The starting design was a 119-residue nanobody directed at a ClpS core domain-containing adaptor protein from the Bacteroidota/Chlorobiota group. The target sequence may cover just one domain.

Target: MEEVKTFSGSGTGQDVERKLILFNSNHFWEEVITQLQKATGFDLVHCEQIAIIAHTKGKAVVKSGDMEDLMKIESILKEINLVTKIE

Starting nanobody: EVQLVESGGGLVQAGGSLRLSCAASGFTVSSSLMGWYRQAPGKQRVVVASIFISGITIYANSVKGRFTISRDNAKNTVYLQMNSLKPEDTAVYYCARYRNMNLDVAASWGQGTQVTVSS

Predicted starting complex, target first:
Amino acid sequence: MEEVKTFSGSGTGQDVERKLILFNSNHFWEEVITQLQKATGFDLVHCEQIAIIAHTKGKAVVKSGDMEDLMKIESILKEINLVTKIE
Amino acid sequence: EVQLVESGGGLVQAGGSLRLSCAASGFTVSSSLMGWYRQAPGKQRVVVASIFISGITIYANSVKGRFTISRDNAKNTVYLQMNSLKPEDTAVYYCARYRNMNLDVAASWGQGTQVTVSS
Repeated sequence: MEEVKTFSGSGTGQDVERKLILFNSNHFWEEVITQLQKATGFDLVHCEQIAIIAHTKGKAVVKSGDMEDLMKIESILKEINLVTKIE
Repeated sequence: EVQLVESGGGLVQAGGSLRLSCAASGFTVSSSLMGWYRQAPGKQRVVVASIFISGITIYANSVKGRFTISRDNAKNTVYLQMNSLKPEDTAVYYCARYRNMNLDVAASWGQGTQVTVSS
């Protein structure tokens, strides 16, 4: 019997929780906050907390989730050349 | 044109209080990361308090519990309430608008207001 779910397994990247990381940078504060809101849909307080952590600790987790969702968010953040990584 | 005008400084005895004001024009205070810095004679300029766009506040350890930063968005004004003042608080105080994520680098500064705390 042949399994055609050749991959649901190849879709199992959705089973692995990844983290989108934002690094500190020299962007305008207002610019970073606006872009975080655009990319994530998070409210102002949440986005500003992310930016504060990125500033004070050098990096911050923006969001955890599956790769497809994080790549969409990352593409928006990179529109203004924010420095990011998915781990 | 961005303009920041500090006021409210003066001579006060140790243990006293002062309230500094920073009237801003040319930009909206509520949409900006704002802060207060101070510079004592012969010393480097240091940040003492910041207020973020969301209203989150951060203080230097040396002033935490004694100073309170606030803003009145209708008046486009930032305040620094300074209580339990010490001679070590003597400095020129500057209101600042931050430009980037580096809180040590301000985009705009006011002319400053002198605070002198006598022992």

All structures were modeled, so every effect on binding is a prediction rather than a measurement. Numbering runs sequentially along each chain, without an antibody scheme.

The binder's Leu33 (CDR1), Phe52 and Ile53 (CDR2), and Met101 (CDR3) gathered around target Trp29. CDR2 lay along the helical stretch bearing target Leu44, Val45, Glu48 and Ile52, hydrogen bonding to Glu48. In CDR3, Arg97 formed a salt bridge with target Glu30, while Met101 also reached target Ser25, Val32 and Ala51 and used its backbone to bond to target His27 and His55.

## Design 1: positions 58 and 100

Ile58→Leu/Asn100→Leu was predicted to be harmful. Ile58 had rested against target Ile52, and Asn100 against target Asn26. The variant could not be placed reliably on the target, leaving no new contacts to explain the loss. The starting design remained the running best.

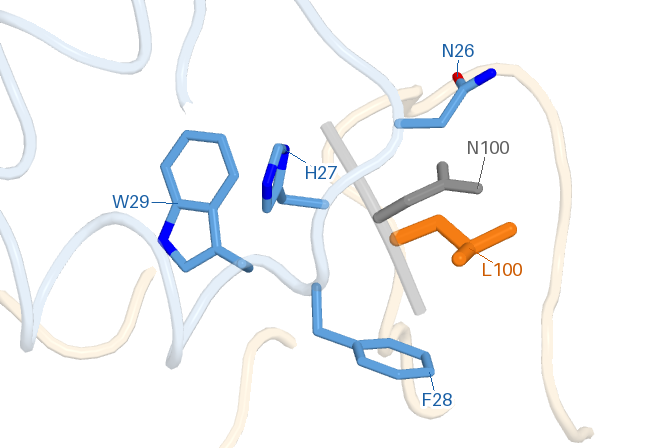
Asn100→Leu near target Asn26, His27, Phe28 and Trp29, with the old side chain gray, the new one orange and target residues blue. Each close-up shows one of several predicted models, with close polar atoms joined by dashes; a bond that most other predictions lack is treated as absent in the text.

## Design 2: positions 31 and 102

Ser31→His/Asn102→Ser left predicted affinity about unchanged. Position 31 only grazed target Glu30 with either side chain. Position 102 stayed loosely beside target His55, brushing Asn24 instead of Asn26. Both sites seemed too peripheral for these swaps to matter, and neither was kept.

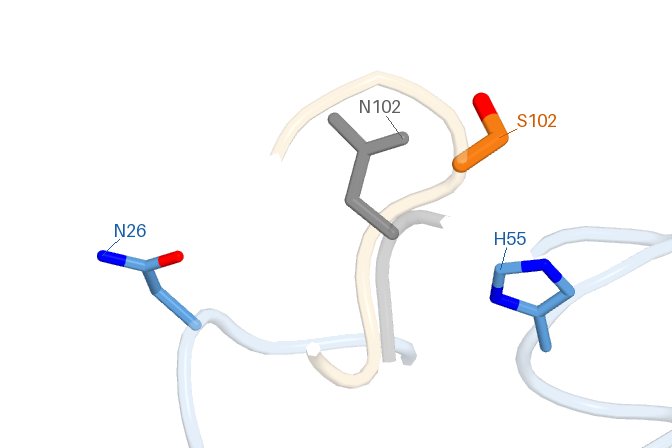
Asn102→Ser beside target Asn26 and His55.

## Design 3: positions 53 and 101

The calculation strongly disfavored Ile53→Asn/Met101→Tyr. Ile53 had met target Trp29, Glu30 and Leu44, and Met101 had nestled among target Trp29, Val32 and Ala51. No dependable pose emerged. Asparagine may have been too polar or tyrosine too bulky for these largely nonpolar surroundings.

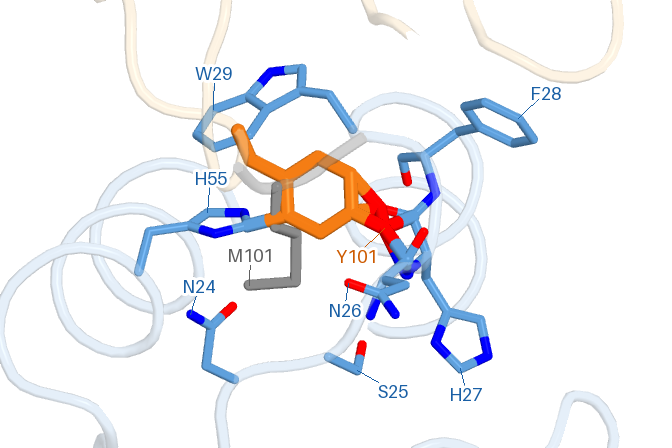
Met101→Tyr with target Asn24 through Trp29 and His55.

## Design 4: positions 31 and 33

Ser31→Ile/Leu33→Asp was expected to hurt badly. Ser31 had hardly reached target Glu30, whereas Leu33 had leaned on target Trp29. Replacing that leucine with a charge beside the indole ring was the likelier cause, though the variant's placement was too uncertain to confirm it.

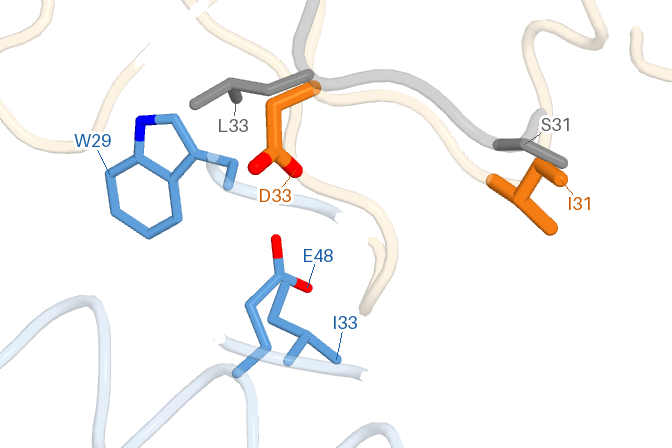
Ser31→Ile/Leu33→Asp with target Trp29, Ile33 and Glu48.

## Design 5: positions 99 and 100

Arg99→Val/Asn100→Val was predicted to be harmless but brought no gain. Val99 kept arginine's contact with target Phe28 and added a backbone hydrogen bond to target Trp29. Val100 extended the contact with target Asn26 to His27 and Phe28. Added contacts alone were evidently not enough, and the starting design stayed the running best.

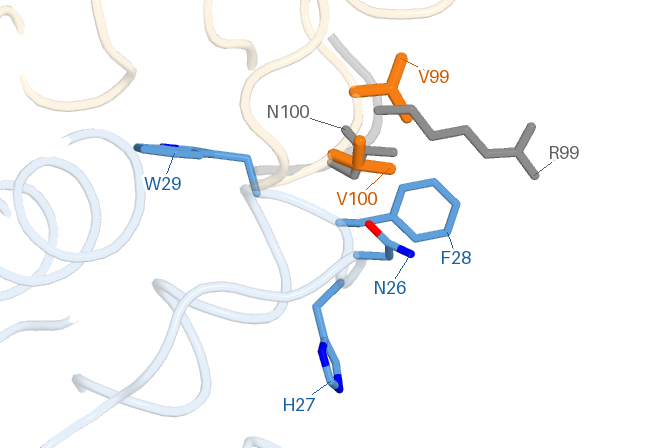
Arg99→Val/Asn100→Val alongside target Asn26, His27, Phe28 and Trp29.

## Design 6: positions 33 and 101

Predicted affinity was lower with Leu33→Phe/Met101→Gln. Both original residues had touched target Trp29, and their replacements yielded no trustworthy pose. A ring at position 33 might have crowded the tryptophan, or glutamine's amide might have suited the nonpolar site less well than methionine.

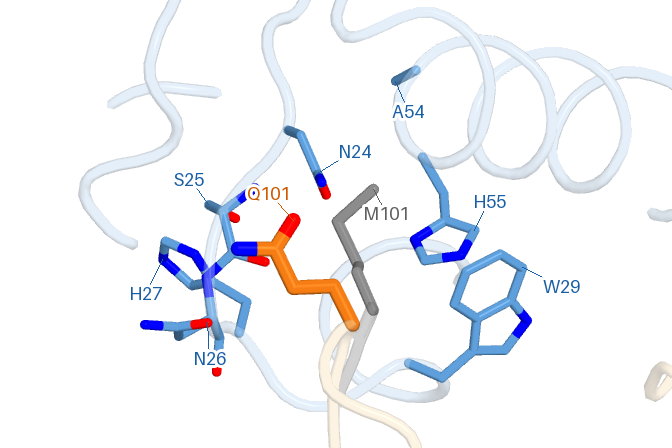
Met101→Gln, with the variant laid onto the earlier design's pose, near target Asn24 through His27, Trp29, Ala54 and His55.

## Design 7: positions 54 and 100

Ser54→Ile/Asn100→Phe was favored by the calculation and became the running best. Ile54 gave up serine's side-chain hydrogen bond to target Glu48, kept the backbone one, and offered a nonpolar surface to target Leu44 and Val45.

CDR3 shifted register. Asn100 had touched only target Asn26, but Phe100 entered a pocket lined by target Leu22, Trp29, Val32 and Ala51 and took over the backbone bond to target His27. Met101 withdrew from target Trp29 and Val32, and Ile56 left target Ile52. Filling the pocket plausibly helped, although neither swap was tested alone.

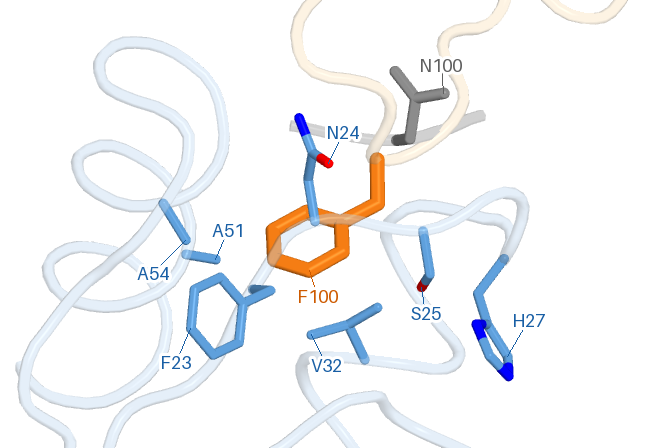
Asn100→Phe, with the old binder laid onto the new pose, among target Phe23, Asn24, Ser25, His27, Val32, Ala51 and Ala54.

## Design 8: positions 99 and 102

Arg99→Gly/Asn102→Asp was predicted to be very harmful relative to the new running best. Arg99 had lain against target His27 and Phe28 and bonded to the backbone of Asn26, while Asn102 had skimmed target His55. The variant found no convincing pose. Glycine may have removed packing and loosened the loop, but the new negative charge could also have contributed.

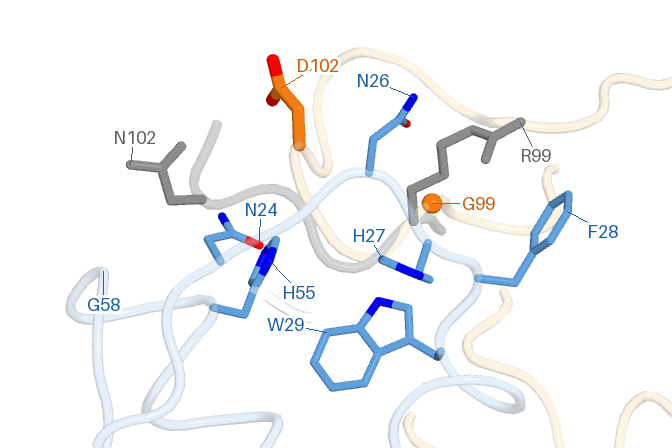
Arg99→Gly/Asn102→Asp with target Asn24, Asn26 through Trp29, His55 and Gly58.

## Design 9: positions 52 and 104

With Phe52→Lys/Asp104→Glu, predicted affinity was far lower. Phe52 had spanned target Trp29, Glu48 and Ile52, whereas Asp104 had no lasting target contact. The new complex was uncertain, but trading a central aromatic ring for a flexible, charged chain seemed the more probable cause.

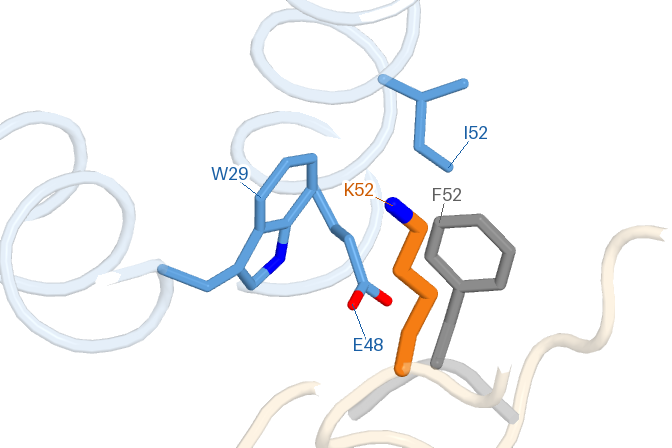
Phe52→Lys beside target Trp29, Glu48 and Ile52.

## Design 10: positions 32 and 52

Ser32→Asn/Phe52→Lys was strongly disfavored by the calculation. Ser32 had made only glancing contact with target Glu30, and again no reliable pose formed. Lys52 had now fared badly with two different partners, suggesting that nearby target Glu48 could not compensate for losing the ring against target Trp29 and Ile52.

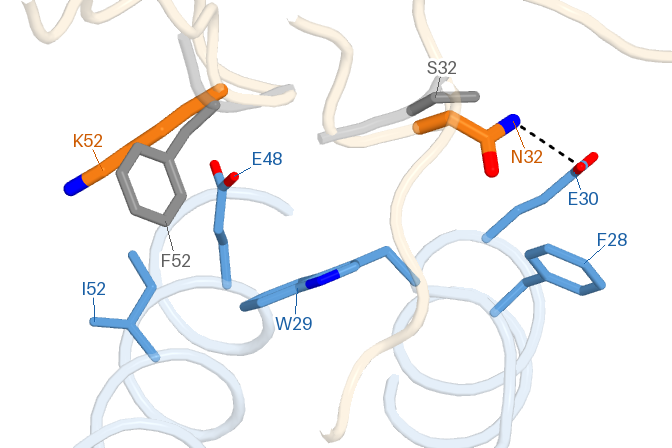
Ser32→Asn/Phe52→Lys with target Phe28, Trp29, Glu30, Glu48 and Ile52.

## Design 11: positions 98 and 101

Tyr98→Gly/Met101→Ile was expected to help greatly, and both swaps joined the running best. Tyr98 had merely brushed target Phe28 and Trp29, whereas Gly98 formed a backbone hydrogen bond with Trp29. Ile101 kept methionine's backbone bond to target Ser25 and added contact with Asn24.

Elsewhere, Phe52 reached target His55, Ile56 regained target Ile52, and Phe100 met target Phe23. Shedding the bulky tyrosine may have let the loop settle closer, though isoleucine's share could not be separated.

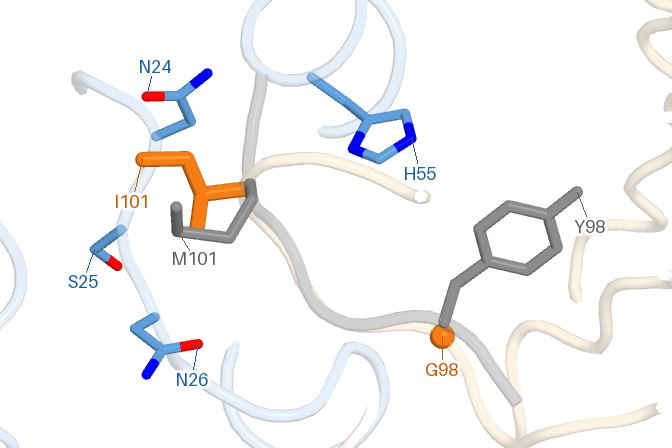
Tyr98→Gly/Met101→Ile with target Asn24, Ser25, Asn26 and His55.

## Design 12: positions 52 and 100

Predicted affinity was much lower after Phe52→Leu/Phe100→Asn. Phe52 had contacted target Trp29, Glu48, Ile52 and His55, and Phe100 had filled the pocket as far as target Leu82. The variant could not be positioned with confidence. A small polar amide probably filled the pocket poorly, and leucine may have covered less surface at position 52.

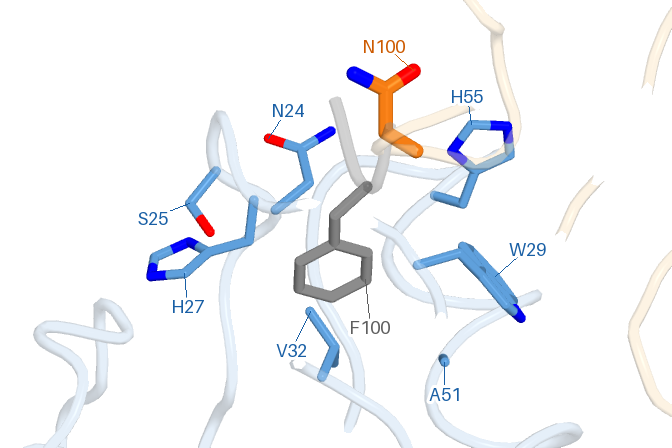
Phe100→Asn, with the variant laid onto the earlier design's pose, among target Asn24, Ser25, His27, Trp29, Val32, Ala51 and His55.

## Design 13: positions 97 and 98

Arg97→Met/Gly98→His was expected to hurt. Met97 still touched target Phe28 but lost the salt bridge to target Glu30, and His98 lost the backbone bond to target Trp29. Phe52, Ile53 and Phe100 also shed some packing, although Leu33 gained target His55. The missing charge, the added bulk or both could have been responsible.

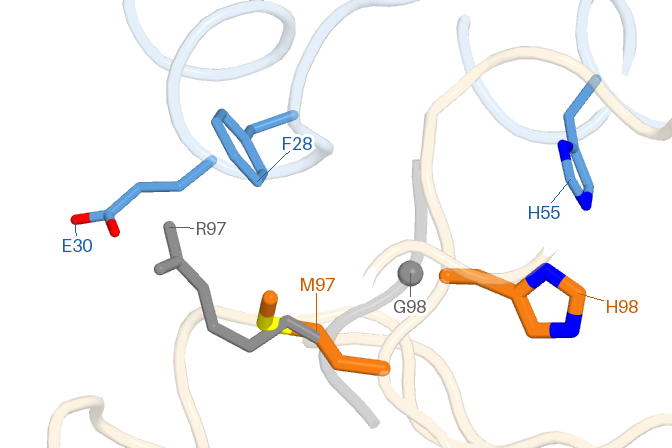
Arg97→Met/Gly98→His near target Phe28, Glu30 and His55.

## Design 14: positions 100 and 103

Phe100→Leu/Leu103→Thr was predicted to be helpful and was carried forward as the running best. Leu100 no longer reached target Phe23, Ala54 or Leu82, yet it held target Leu22, Trp29, Val32 and Ala51 and kept the backbone bonds to His27 and His55. Thr103 gave up leucine's contact with target His55. The thinner contacts did not explain the gain; leucine may simply have fitted the pocket with less strain.

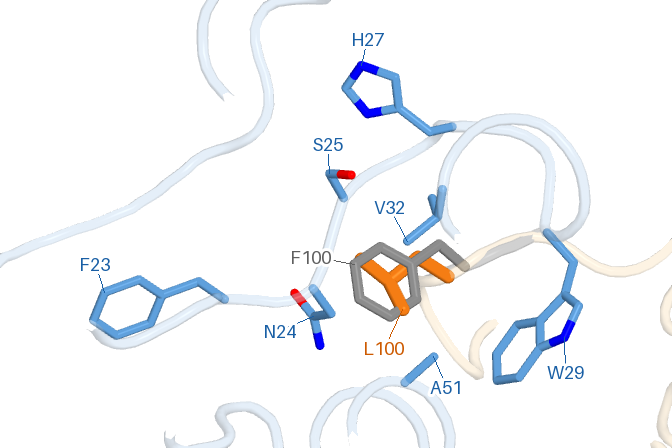
Phe100→Leu among target Phe23, Asn24, Ser25, His27, Trp29, Val32 and Ala51.

## Design 15: positions 99 and 100

The calculation heavily disfavored Arg99→Phe/Leu100→Ile. Phe99 still lay along target Asn26, His27 and Phe28, but the position lost its hydrogen bonds to target Asn26 and His55. Ile100 retained its backbone bonds while touching target Ser25 instead of Leu22. The lost bonds or a shallower fit of the β-branched side chain might account for the drop.

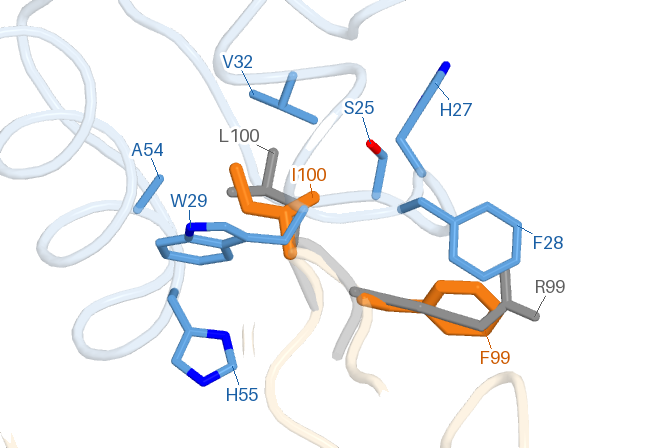
Arg99→Phe/Leu100→Ile with target Ser25, His27, Phe28, Trp29, Val32, Ala54 and His55.

## Design 16: positions 54 and 100

Ile54→Val/Leu100→Asp was predicted to be harmful. Val54 preserved isoleucine's contacts. Asp100 gained a hydrogen bond to the backbone of target Ser25 but lost target Leu22 and Ala51, and neighboring Arg99 lost its bonds to target Asn26 and His55. The new bond probably could not repay the cost of putting a charge in a nonpolar pocket.

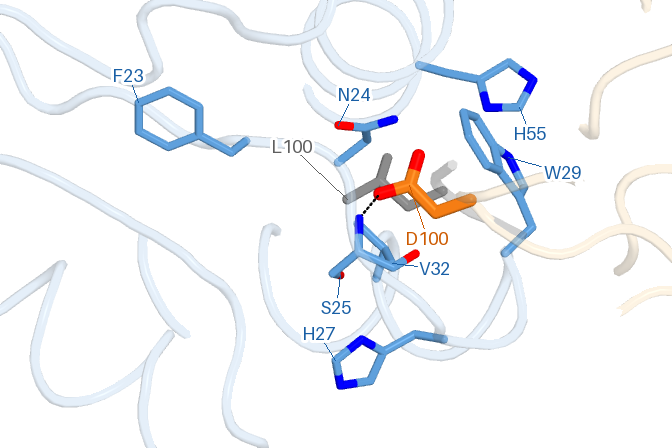
Leu100→Asp among target Phe23, Asn24, Ser25, His27, Trp29, Val32 and His55.

## Design 17: positions 32 and 98

Ser32→Tyr/Gly98→Leu gave far lower predicted affinity. Tyr32 made fuller contact with target Glu30 than serine had, and Leu98 kept the backbone bond to target Trp29. However, Leu100 lost target Leu22, hinting that added bulk had eased CDR3 out of the pocket.

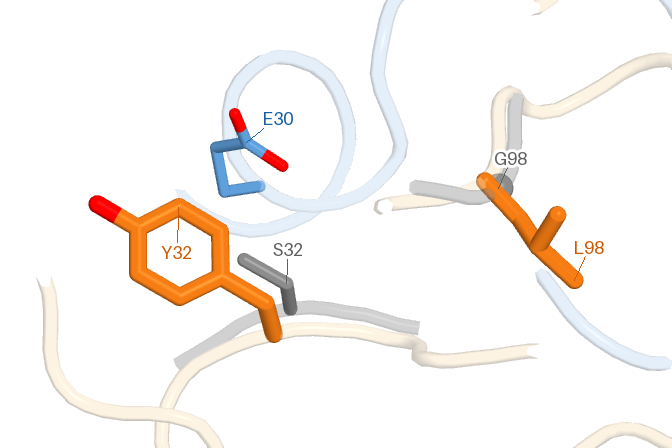
Ser32→Tyr/Gly98→Leu near target Glu30.

## Design 18: positions 98 and 101

Gly98→Tyr/Ile101→Phe was expected to hurt severely. Phe101 lost target Asn26 and made its backbone bond to target Asn24 instead of Ser25. Phe52 and Arg99 lost their links to target His55, and Leu100 again lost target Leu22. Tyr98 retained the bond to target Trp29, so any advantage of glycine more likely lay in its size or flexibility than in that bond alone.

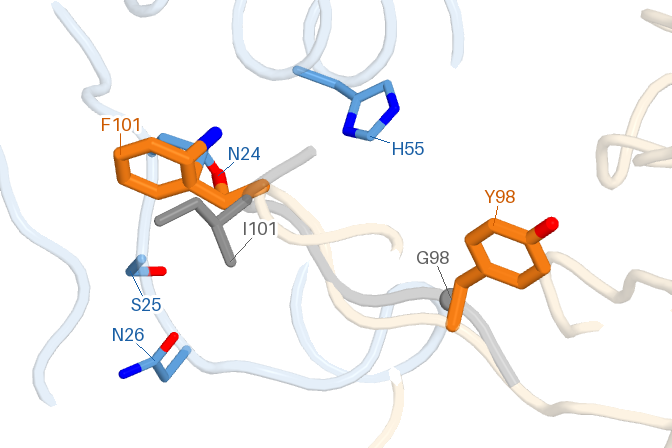
Gly98→Tyr/Ile101→Phe with target Asn24, Ser25, Asn26 and His55.

## The final design

Design 14 was the best overall, carrying Ser54→Ile/Tyr98→Gly/Asn100→Leu/Met101→Ile/Leu103→Thr relative to the start. Its predicted affinity was far higher than the starting design's, and its interface was modeled with confidence.

Final nanobody: EVQLVESGGGLVQAGGSLRLSCAASGFTVSSSLMGWYRQAPGKQRVVVASIFIIGITIYANSVKGRFTISRDNAKNTVYLQMNSLKPEDTAVYYCARGRLINTDVAASWGQGTQVTVSS

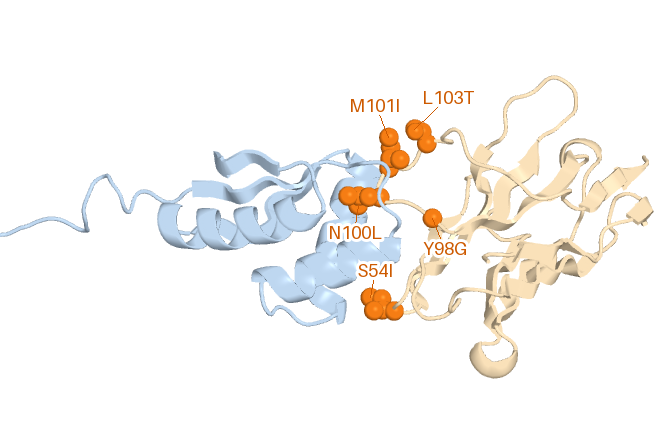
The final complex, with the target pale blue, the binder pale orange and side chains that differ from the start as orange spheres.

## What the target wanted

The predictions favored a nonpolar collar around target Trp29, built from binder Leu33, Phe52 and Ile53, with Ile54 alongside target Leu44 and Val45. They also favored a hydrophobic residue at binder position 100 reaching target Leu22, Val32 and Ala51. Phenylalanine served there, and leucine featured in the best design.

Around that anchor, the preferred CDR3 had Arg97 paired with target Glu30, glycine at 98, Arg99 bonded to target Asn26, and isoleucine at 101. Its backbone bonded to that of target Ser25, His27 and Trp29.

The calculation disfavored designs with charge at binder positions 33 or 52, polar residues at 53 or in the pocket, bulk in place of Gly98, or either arginine removed once the loop had shifted. Because swaps always came in pairs, each of these single-position preferences remained an inference.